Target, a type II toxin-antitoxin system death-on-curing family toxin from Enterobacteriaceae (possibly a single domain): MRHISPEELIALHDANINRYGGLPGMSDPGRAEAIIGRVQASVAYEEITDLFEVSATYLVATARGHIFNDANKRTALNSALLFLRRNGVQV

Starting binder, a nanobody (VHH) of 121 residues: QVQLQESGGGLVQPGGSLRLSCAASGRIPDGGVMSWFRQAPGKEREFVAVAVWEFGIKFYADSVQGRFTVSRDDAKNTVYLQMNSLKPEDTAVYYCAILVFDEDFFGTRYWGQGTQVTVSA

In silico complex, binder last:
């Protein structure tokens, strides 16, 4: 299973801000690393092996984790879809 | 801690329909991830469907896409799996599960006990 890195999440967010506008940046330093780390820890600890469940975990944590100043829901969707595509799911 | 109990399984002919229920002992969180799995005899448990109700997101396994639908009744703390156009290959014990997130976004998964679905000519 190939996960999403905090750097990739930030890149997805930057692309959303560039395309649709909004306030750039994280709500506080290191937030992307913290939330992505917790997603991956949850997946490992609960032994979640289904790609759609893992994708939904990225969706919820990114959308609700207040990682960025704007575009959290759009970035959450992008990360969930990127995770599925990276792991061979056609979306 | 959430306790889940599936019901609504039974014997049905090919082409028939069943609706499974997954009743929760407590309130189902809006941000939780609800899943359905199934396990046929001698096979590994396989994914059927997942829903994140807060975001209107639902995914289905290719083998059930277009035939199965998830829904929720908040008043009853119950999630449903509507199964239409059933096939013998759908024969399995069906499980619901919920992944619940704490304030730090650690997920904990709770499983139901299972309900048998048998599709037989």
């Amino acid at each position: 299973m190939r996960h999403i890195s905090p750097e990739e999440l930030i890149a997805l967010h930057d692309a959303n801000i560039n395309r649709y506008g909004g306030l750039p940046g994280m709500s506080d330093p290191g937030r992307a690393e913290a939330i992505i780390g917790r997603v991956q820890a949850s997946v490992a600890y609960e032994e979640i092996t289904d790609l759609f469940e893992v994708s939904a975990t990225y969706l919820v944590a990114t959308a609700r984790g207040h990682i960025f100043n704007d575009a959290n829901k759009r970035t959450a969707l992008n990360s969930a879809l990127l995770f599925l595509r990276r792991n061979g799911v056609q979306v | 801690q959430v306790q889940l109990q599936e019901s609504g399984g039974g014997l049905v002919q090919p082409g028939g329909s069943l609706r499974l229920s997954c009743a929760a002992s407590g309130r189902i969180p809006d941000g939780g991830v609800m899943s359905w799995f199934r396990q046929a005899p001698g096979k590994e448990r396989e994914f059927v469907a997942v829903a994140v109700w807060e975001f209107g997101i639902k995914f289905y396994a290719d083998s059930v896409q277009g035939r199965f639908t998830v829904s929720r009744d908040d008043a009853k703390n119950t999630v449903y799996l509507q199964m239409n156009s059933l096939k013998p290959e759908d024969t399995a014990v069906y499980y619901c599960a919920i992944l619940v997130f704490d304030e730090d976004f650690f997920g904990t998964r709770y499983w139901g006990q299972g309900t048998q679905v048998t599709v037989s000519a």

The site was mostly helical. It included a nonpolar stretch of the target (Phe52, Ala56, Leu59, Val60 and Ala61), basic Arg38, Arg64 and Lys73, acidic Glu46 and Glu53, and a loop carrying Glu47, Ile48 and Asp50. The nanobody met it with its CDR loops and part of its framework. Numbering runs sequentially along each chain and follows no antibody scheme.

All structures and binding effects here were computed, and none was measured. Each candidate was built on and compared with the baseline, the best design up to that point.

## Candidate 1: F105G

The binder's Phe105, in CDR3, lay against the target's Ile35, Ala61, Arg64 and Gly65. By the model's reckoning, the F105G variant was a weaker binder than the baseline. It could not be placed reliably on the target. Glycine probably left a largely nonpolar patch uncovered and made the loop floppier.

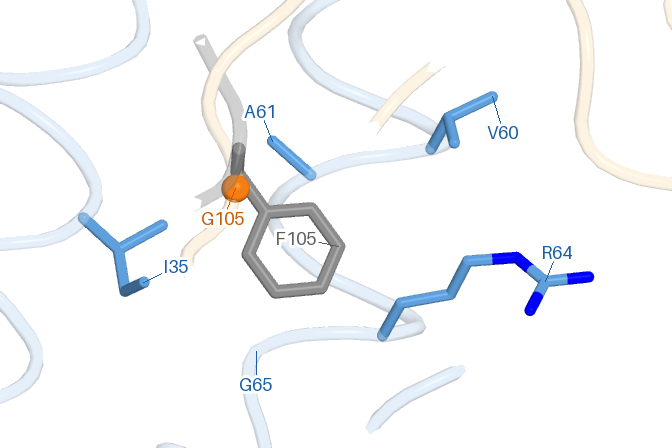
F105G near Ile35, Ala61, Arg64 and Gly65, with the old side chain in gray, the new one in orange and target residues in blue. These views use one predicted model apiece and draw its polar contacts as dashes; only those that persist from model to model count as bonds in the text.

## Candidate 2: D104L

Asp104, also in the binder's CDR3, rested on the target's Arg38. Once D104L was introduced, predicted binding became neither tighter nor weaker. Leucine also rested on Arg38, and its backbone formed a hydrogen bond to it. A negative charge seemed dispensable here, and the baseline stayed.

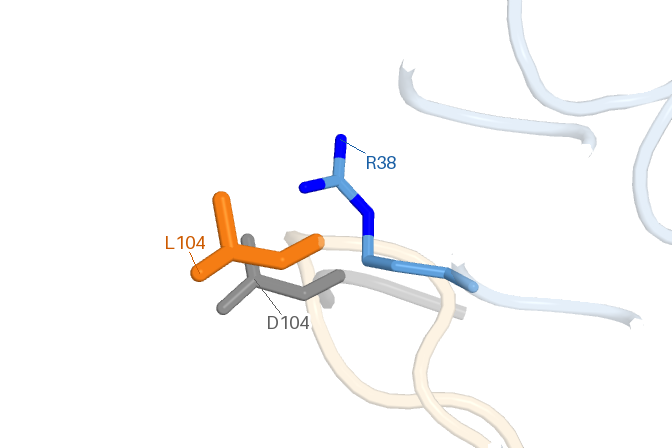
D104L beside the target's Arg38.

## Candidate 3: F101P

The ring of the binder's Phe101, in CDR3, covered the target's Thr57 and Val60. After F101P, the computed affinity was lower, and no dependable binding pose emerged. Proline has little reach and constrains the backbone, so it may have both exposed this surface and bent the loop.

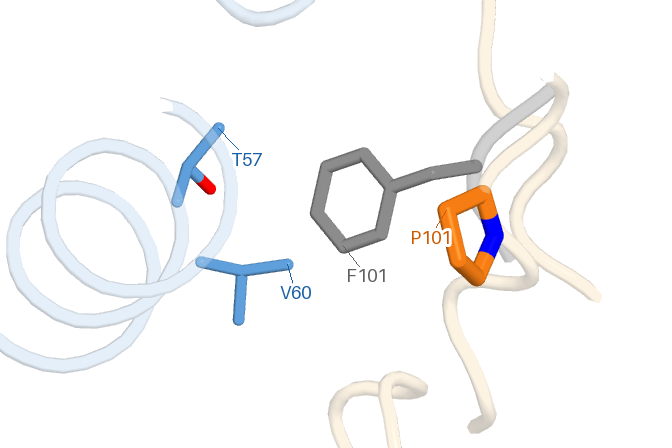
F101P near the target's Thr57 and Val60, with the variant laid onto the earlier design's pose.

## Candidate 4: D104E

This change lengthened the binder's Asp104, next to the target's Arg38, while keeping its charge. The model rated the D104E variant about as good a binder as the baseline. Glutamate packed against Arg38 and added a salt bridge and a backbone hydrogen bond. Water competes for exposed charges, which may be why the ion pair earned nothing. The change was not kept.

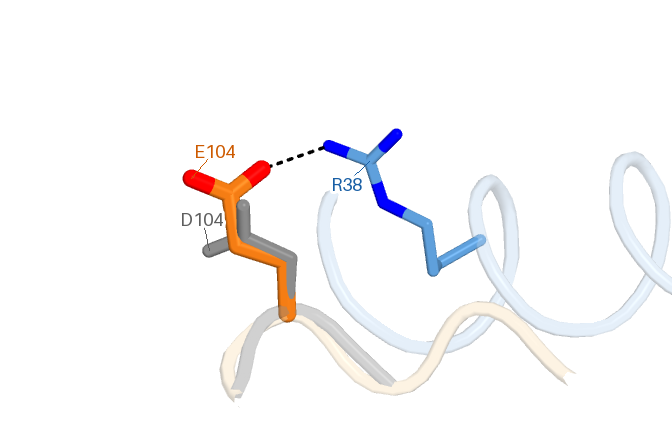
D104E beside the target's Arg38.

## Candidate 5: L99Q+G107A

In the binder's CDR3, Leu99 touched the target's Ile48, and the backbone of Gly107 hydrogen-bonded to the target's Ser42. Once L99Q+G107A was introduced, the nanobody became a much tighter binder in the model, and this design became the baseline.

Gln99 kept the Ile48 contact and hydrogen-bonded to the target's Thr57 and the backbone of Glu53, while Ala107 retained the Ser42 bond. The binder's Arg109 gained bonds to the backbone of the target's Glu46 and Glu47, and its Phe37 reached the target's Asp50. Glutamine may have satisfied polar groups that leucine could not, and alanine may have steadied the loop, but their shares could not be separated.

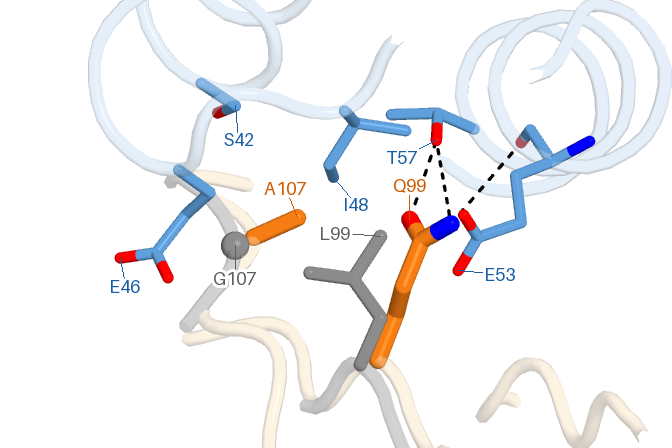
L99Q+G107A among the target's Ser42, Glu46, Ile48, Glu53 and Thr57.

## Candidate 6: F101L

The binder's Phe101 still covered the target's Thr57 and Val60. After F101L, the predicted affinity was about the same. Leucine touched Val60 and Ala61, and the binder's Arg109 lost its bond to the backbone of the target's Glu46. Nonpolar bulk apparently sufficed without an aromatic ring. The baseline kept phenylalanine.

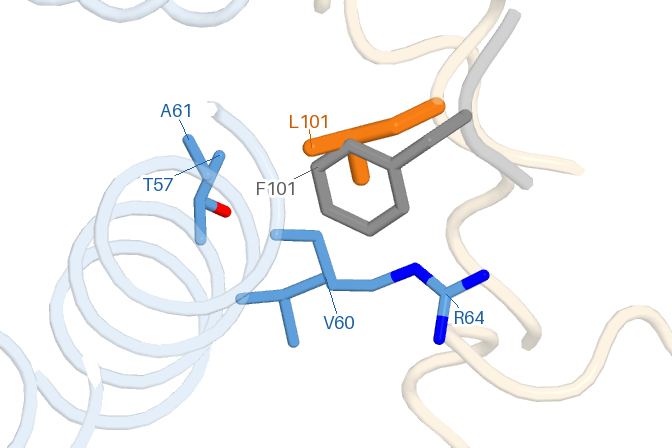
F101L with the target's Thr57, Val60, Ala61 and Arg64.

## Candidate 7: D104G

This change removed the side chain of the binder's Asp104, neighbor of the target's Arg38. By the model's reckoning, the D104G variant was a far weaker binder than the baseline. Gly104 made no lasting contact, the pose moved, and the binder's Gln99 left the target's Ile48. Since leucine and glutamate were tolerated, the position probably needed some side chain to lean on Arg38 or restrain the loop.

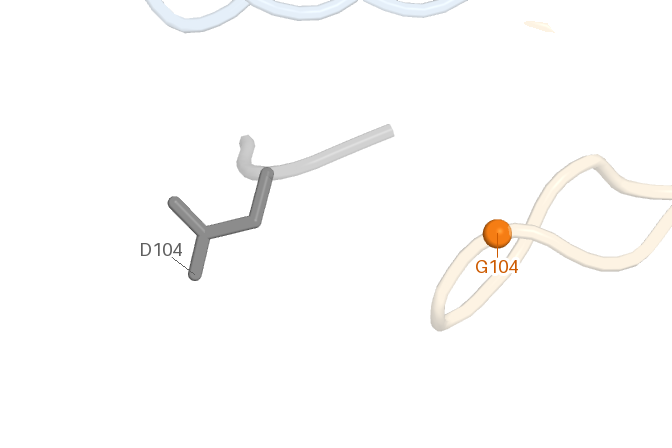
D104G with the old binder laid onto the new pose and no target residue close enough to draw.

## Candidate 8: Q99T+A107Y

The binder's Gln99 touched the target's Ile48 and bonded to Glu53 and Thr57, while its Ala107 bonded through the backbone to the target's Ser42. With Q99T+A107Y introduced, predicted binding became much weaker, and the model found no convincing pose. Threonine may have been too short to replace glutamine, or tyrosine too bulky for its place. This pair alone could not say which.

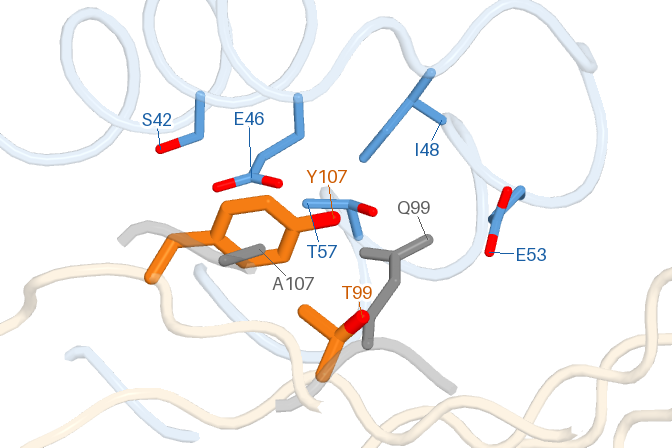
Q99T+A107Y among the target's Ser42, Glu46, Ile48, Glu53 and Thr57.

## Candidate 9: S35G

The binder's Ser35, in CDR1, had hydrogen-bonded to the target's Glu53 at the start but only grazed it in the baseline. After S35G, the computed affinity was far lower. Glycine merely brushed the target's Phe52, and the pose shifted. The binder's framework residue Phe37 traded the target's Asp50 and Glu53 for Phe52, its Phe47 left Asp50, and new contacts by its Phe55 and Phe59 did not compensate. Serine may have supported the shape of this face more than its faint contact suggested.

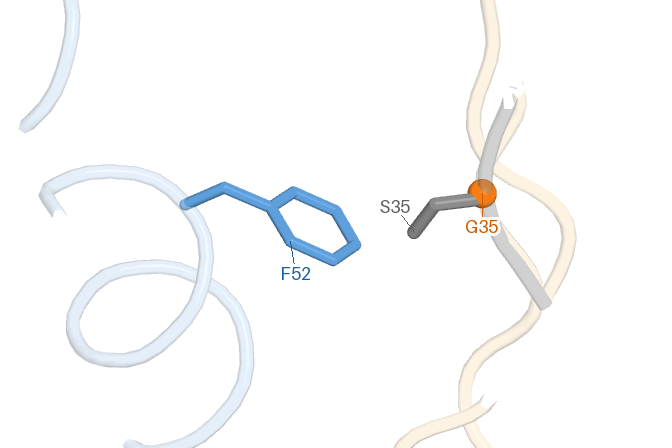
S35G near the target's Phe52, with the old binder laid onto the new pose.

## Candidate 10: A107Y

Here the binder's Ala107, backbone-bonded to the target's Ser42, was changed on its own. The model judged the A107Y variant a far weaker binder than the baseline. Tyrosine kept that bond and pressed against Ser42 and Thr57. Despite some new contacts elsewhere, the binder's Gln99 lost the target's Ile48 and exchanged its bond to the Glu53 backbone for one to the side chain. The ring probably crowded Gln99, and it could by itself account for the result of candidate 8.

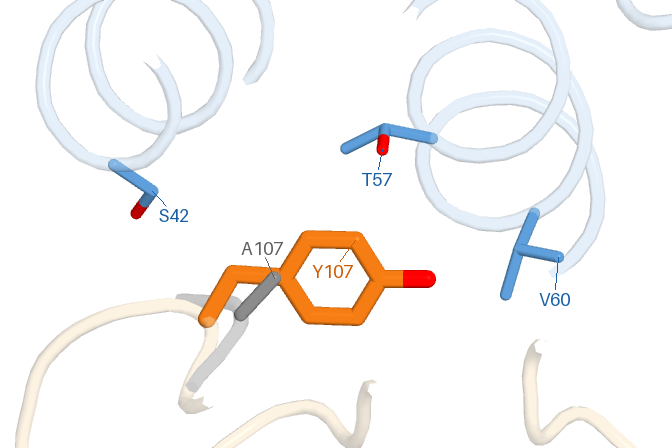
A107Y with the target's Ser42, Thr57 and Val60.

## Candidate 11: R109N

The binder's Arg109, in CDR3, formed a salt bridge with the target's Glu53, lay against Ile48 and hydrogen-bonded to Glu46 and Glu47. Once R109N was introduced, the nanobody became a weaker binder in the prediction. Asparagine retained only the bond from its own backbone to Glu46, and the binder's Gln99 lost Ile48. A short, neutral side chain evidently lacked the reach and charge this acidic region suited.

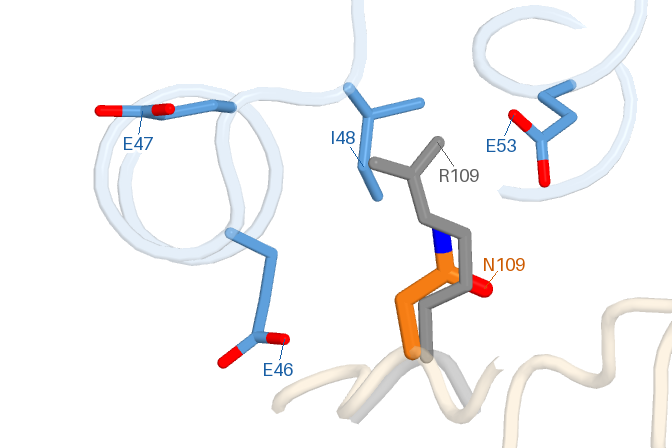
R109N with the target's Glu46, Glu47, Ile48 and Glu53.

## Candidate 12: Q99L+F101E

The binder's Gln99 contacted the target's Ile48, Glu53 and Thr57, and its Phe101 covered Thr57 and Val60. After Q99L+F101E, the modelled affinity was much lower, with no trustworthy pose. Leucine could not make glutamine's side-chain hydrogen bonds, and glutamate brought a charge to a largely nonpolar surface. Either or both could have been responsible.

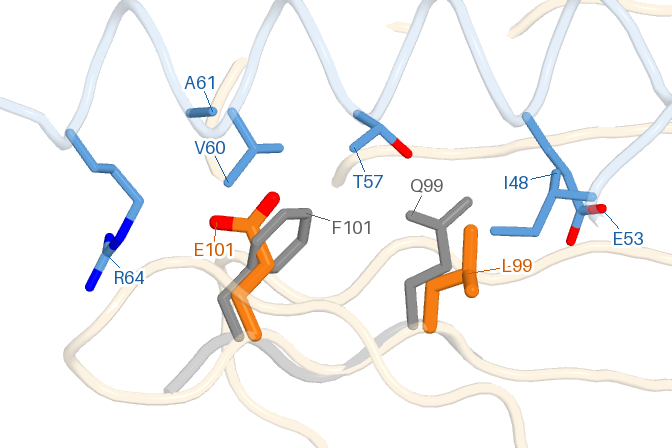
Q99L+F101E with the target's Ile48, Glu53, Thr57 and Val60.

## Candidate 13: F105L

The binder's Phe105 sat against the target's Ile35, Ala61, Arg64 and Gly65. By the model's reckoning, the F105L variant was a stronger binder than the baseline, and it became the new one. Leucine touched Ala61 and Arg64, so added contact did not explain the gain. Taken with the glycine result, this suggested a patch that needed nonpolar cover but fitted leucine more comfortably than a rigid ring.

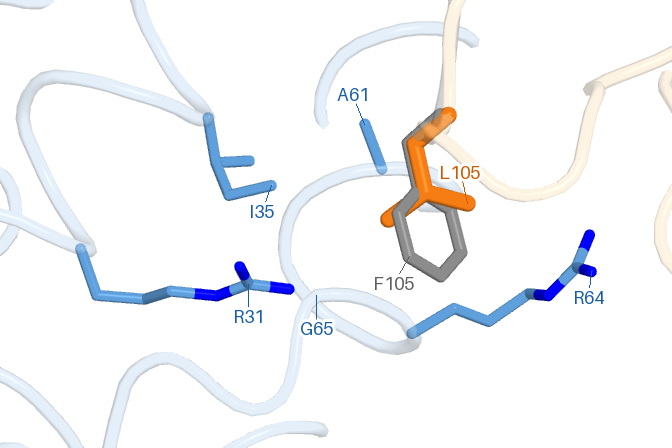
F105L with the target's Arg31, Ile35, Ala61, Arg64 and Gly65.

## Candidate 14: G32N

The binder's Gly32, in CDR1, had no persistent contact with the target. Once G32N was introduced, predicted binding became tighter, and the change was carried forward. Asparagine also stayed clear of the target, but the binder's Glu54 regained a salt bridge to the target's Arg64 that the starting design had shown. The effect was probably indirect, perhaps through a less flexible CDR1.

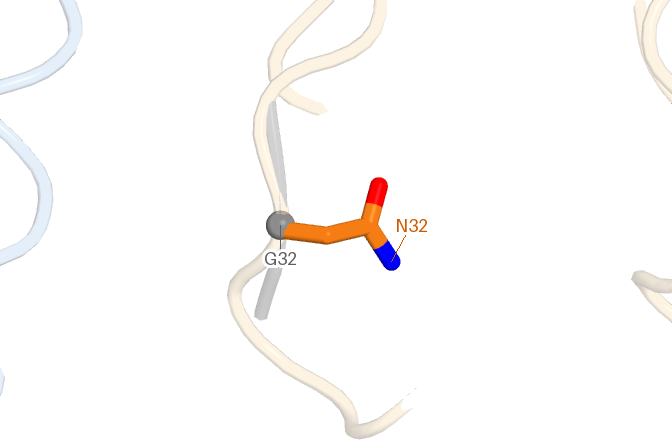
G32N, with no target residue close enough to draw.

## Candidate 15: L105F+F106L

In this baseline, the binder's Leu105 touched the target's Ile35, Ala61 and Arg64, and its Phe106 lay on the target's Arg38. After L105F+F106L, the computed affinity was lower. Phe105 added Gly65, Leu106 touched Arg38 and Ser42, and further packing appeared elsewhere. Undoing candidate 13 could explain the decline, so the effect of F106L remained unknown.

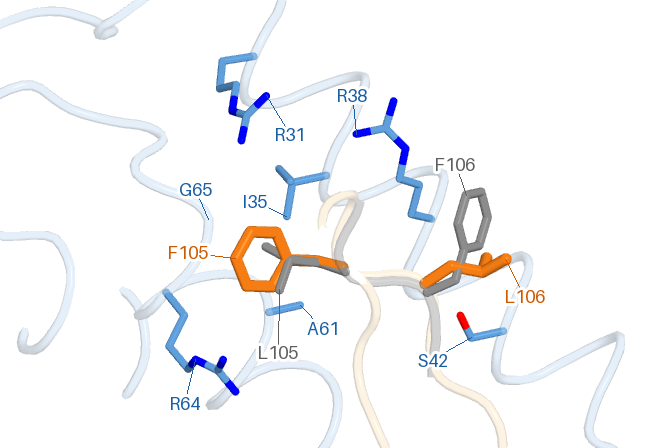
L105F+F106L with the target's Ile35, Arg38, Ser42, Ala61, Arg64 and Gly65.

## Candidate 16: A107L

The binder's Ala107 met the target only through its backbone bond to Ser42. The model made the A107L variant a weaker binder than the baseline. Leucine pushed against the target's Ser42, Glu46, Ile48 and Thr57, but the hydrogen bond disappeared. As with tyrosine, the likely trouble was too much bulk in a tight space.

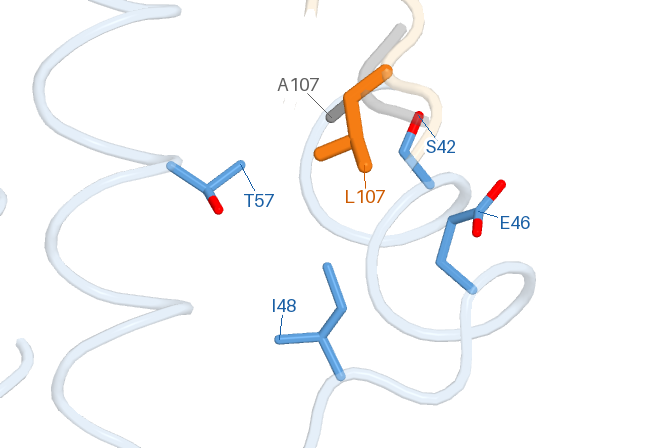
A107L among the target's Ser42, Glu46, Ile48 and Thr57.

## Candidate 17: G31L

The binder's Gly31, in CDR1, only skimmed the target's Val60 and Arg64. With G31L introduced, predicted binding became far weaker. Leucine packed against both, and the backbones of binder residues Leu31 and Asp30 bonded to Arg64. However, the binder's Glu54 lost its salt bridge to Arg64, its Gln99 lost the target's Glu53 backbone, and its Phe37 left the target's Asp50. The larger residue may have wedged the interface out of its preferred fit.

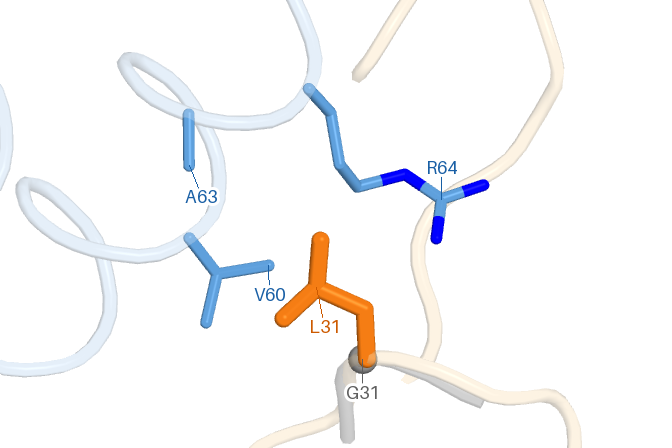
G31L with the target's Val60, Ala63 and Arg64.

## Candidate 18: F55Y

The binder's Phe55, in CDR2, rested on the target's Leu59, Ala63 and Lys73. After F55Y, the predicted affinity was essentially unchanged, and the baseline stayed. Tyrosine kept the same partners, and its hydroxyl appeared to add nothing. The binder's Asp30 gained a backbone bond to the target's Arg64, while its Val52 left the target's Ala56 and its Glu54 lost the Arg64 salt bridge, suggesting that this bridge was not decisive.

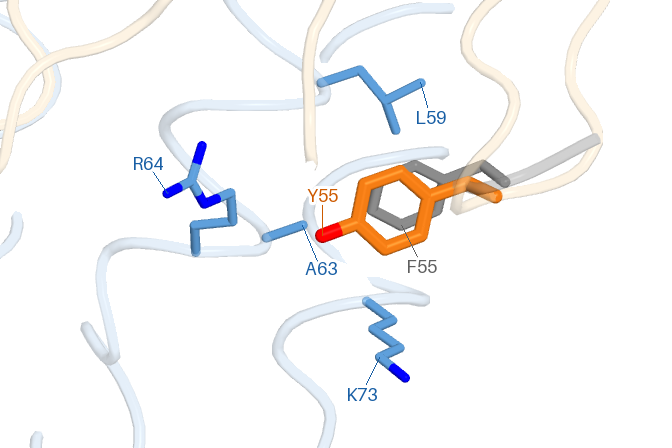
F55Y with the target's Leu59, Ala63, Arg64 and Lys73.

## Candidate 19: V33I+F101S

The binder's Val33, in CDR1, touched the target's Ala56, and its Phe101 covered the target's Thr57 and Val60. By the model's reckoning, the V33I+F101S variant was a far weaker binder than the baseline. Ile33 spread across Ala56, Thr57 and Val60, Ser101 made no stable contact, and the binder's Gln99 lost the target's Glu53 backbone. Lost nonpolar bulk at 101 would fit the earlier results there, although neither change was tested alone.

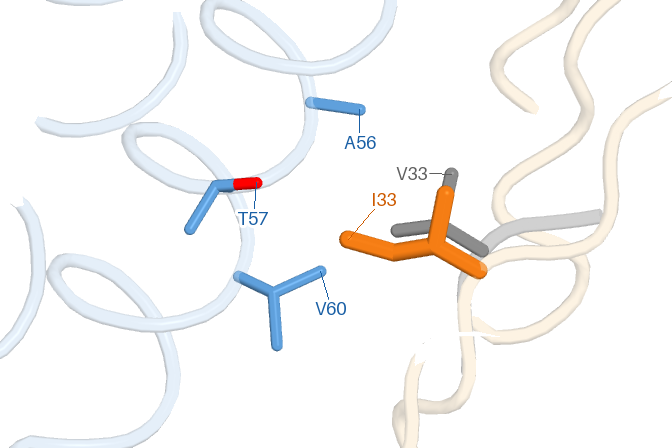
V33I with the target's Ala56, Thr57 and Val60.

## The resulting design

The best design was candidate 14, carrying G32N+L99Q+F105L+G107A: QVQLQESGGGLVQPGGSLRLSCAASGRIPDGNVMSWFRQAPGKEREFVAVAVWEFGIKFYADSVQGRFTVSRDDAKNTVYLQMNSLKPEDTAVYYCAIQVFDEDLFATRYWGQGTQVTVSA

It was predicted to bind far better than the starting nanobody, and its interface was modelled with confidence.

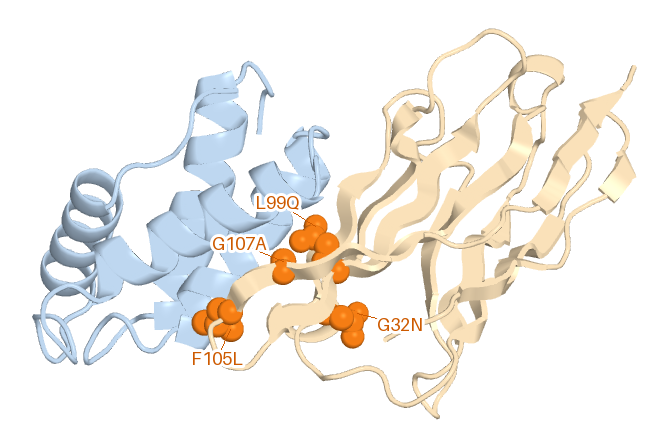
The whole final complex, with the target in pale blue, the binder in pale orange and side chains that differ from the start as orange spheres.

## What the predictions favored

The predictions favored a CDR3 with nonpolar side chains against the target's helices and polar ones toward its acidic side. Binder position 101 suited phenylalanine or leucine over the target's Val60, and 105 preferred leucine against Ala61 and Arg64. Gln99, bonded to the target's Glu53 and Thr57, was favored together with a small Ala107 at Ser42. Position 109 suited arginine, long and positive enough to engage the target's Glu53 and neighboring loop. Position 104 accepted aspartate, glutamate or leucine against the target's Arg38.

Outside CDR3, the models favored asparagine at binder position 32, retained Gly31 and Ser35, and allowed phenylalanine or tyrosine at 55. The framework's Phe37 and Phe47, with CDR2's Phe59, covered the target around Asp50, Phe52 and Glu53, but were never varied.

The predictions argued against glycine at binder positions 35, 104 and 105, proline at 101, asparagine at 109, and bulk at 31 or 107. Polar residues at 101 were also suspect, though seen only in paired changes. Extra contacts were a poor guide to predicted affinity, especially when they displaced existing hydrogen bonds.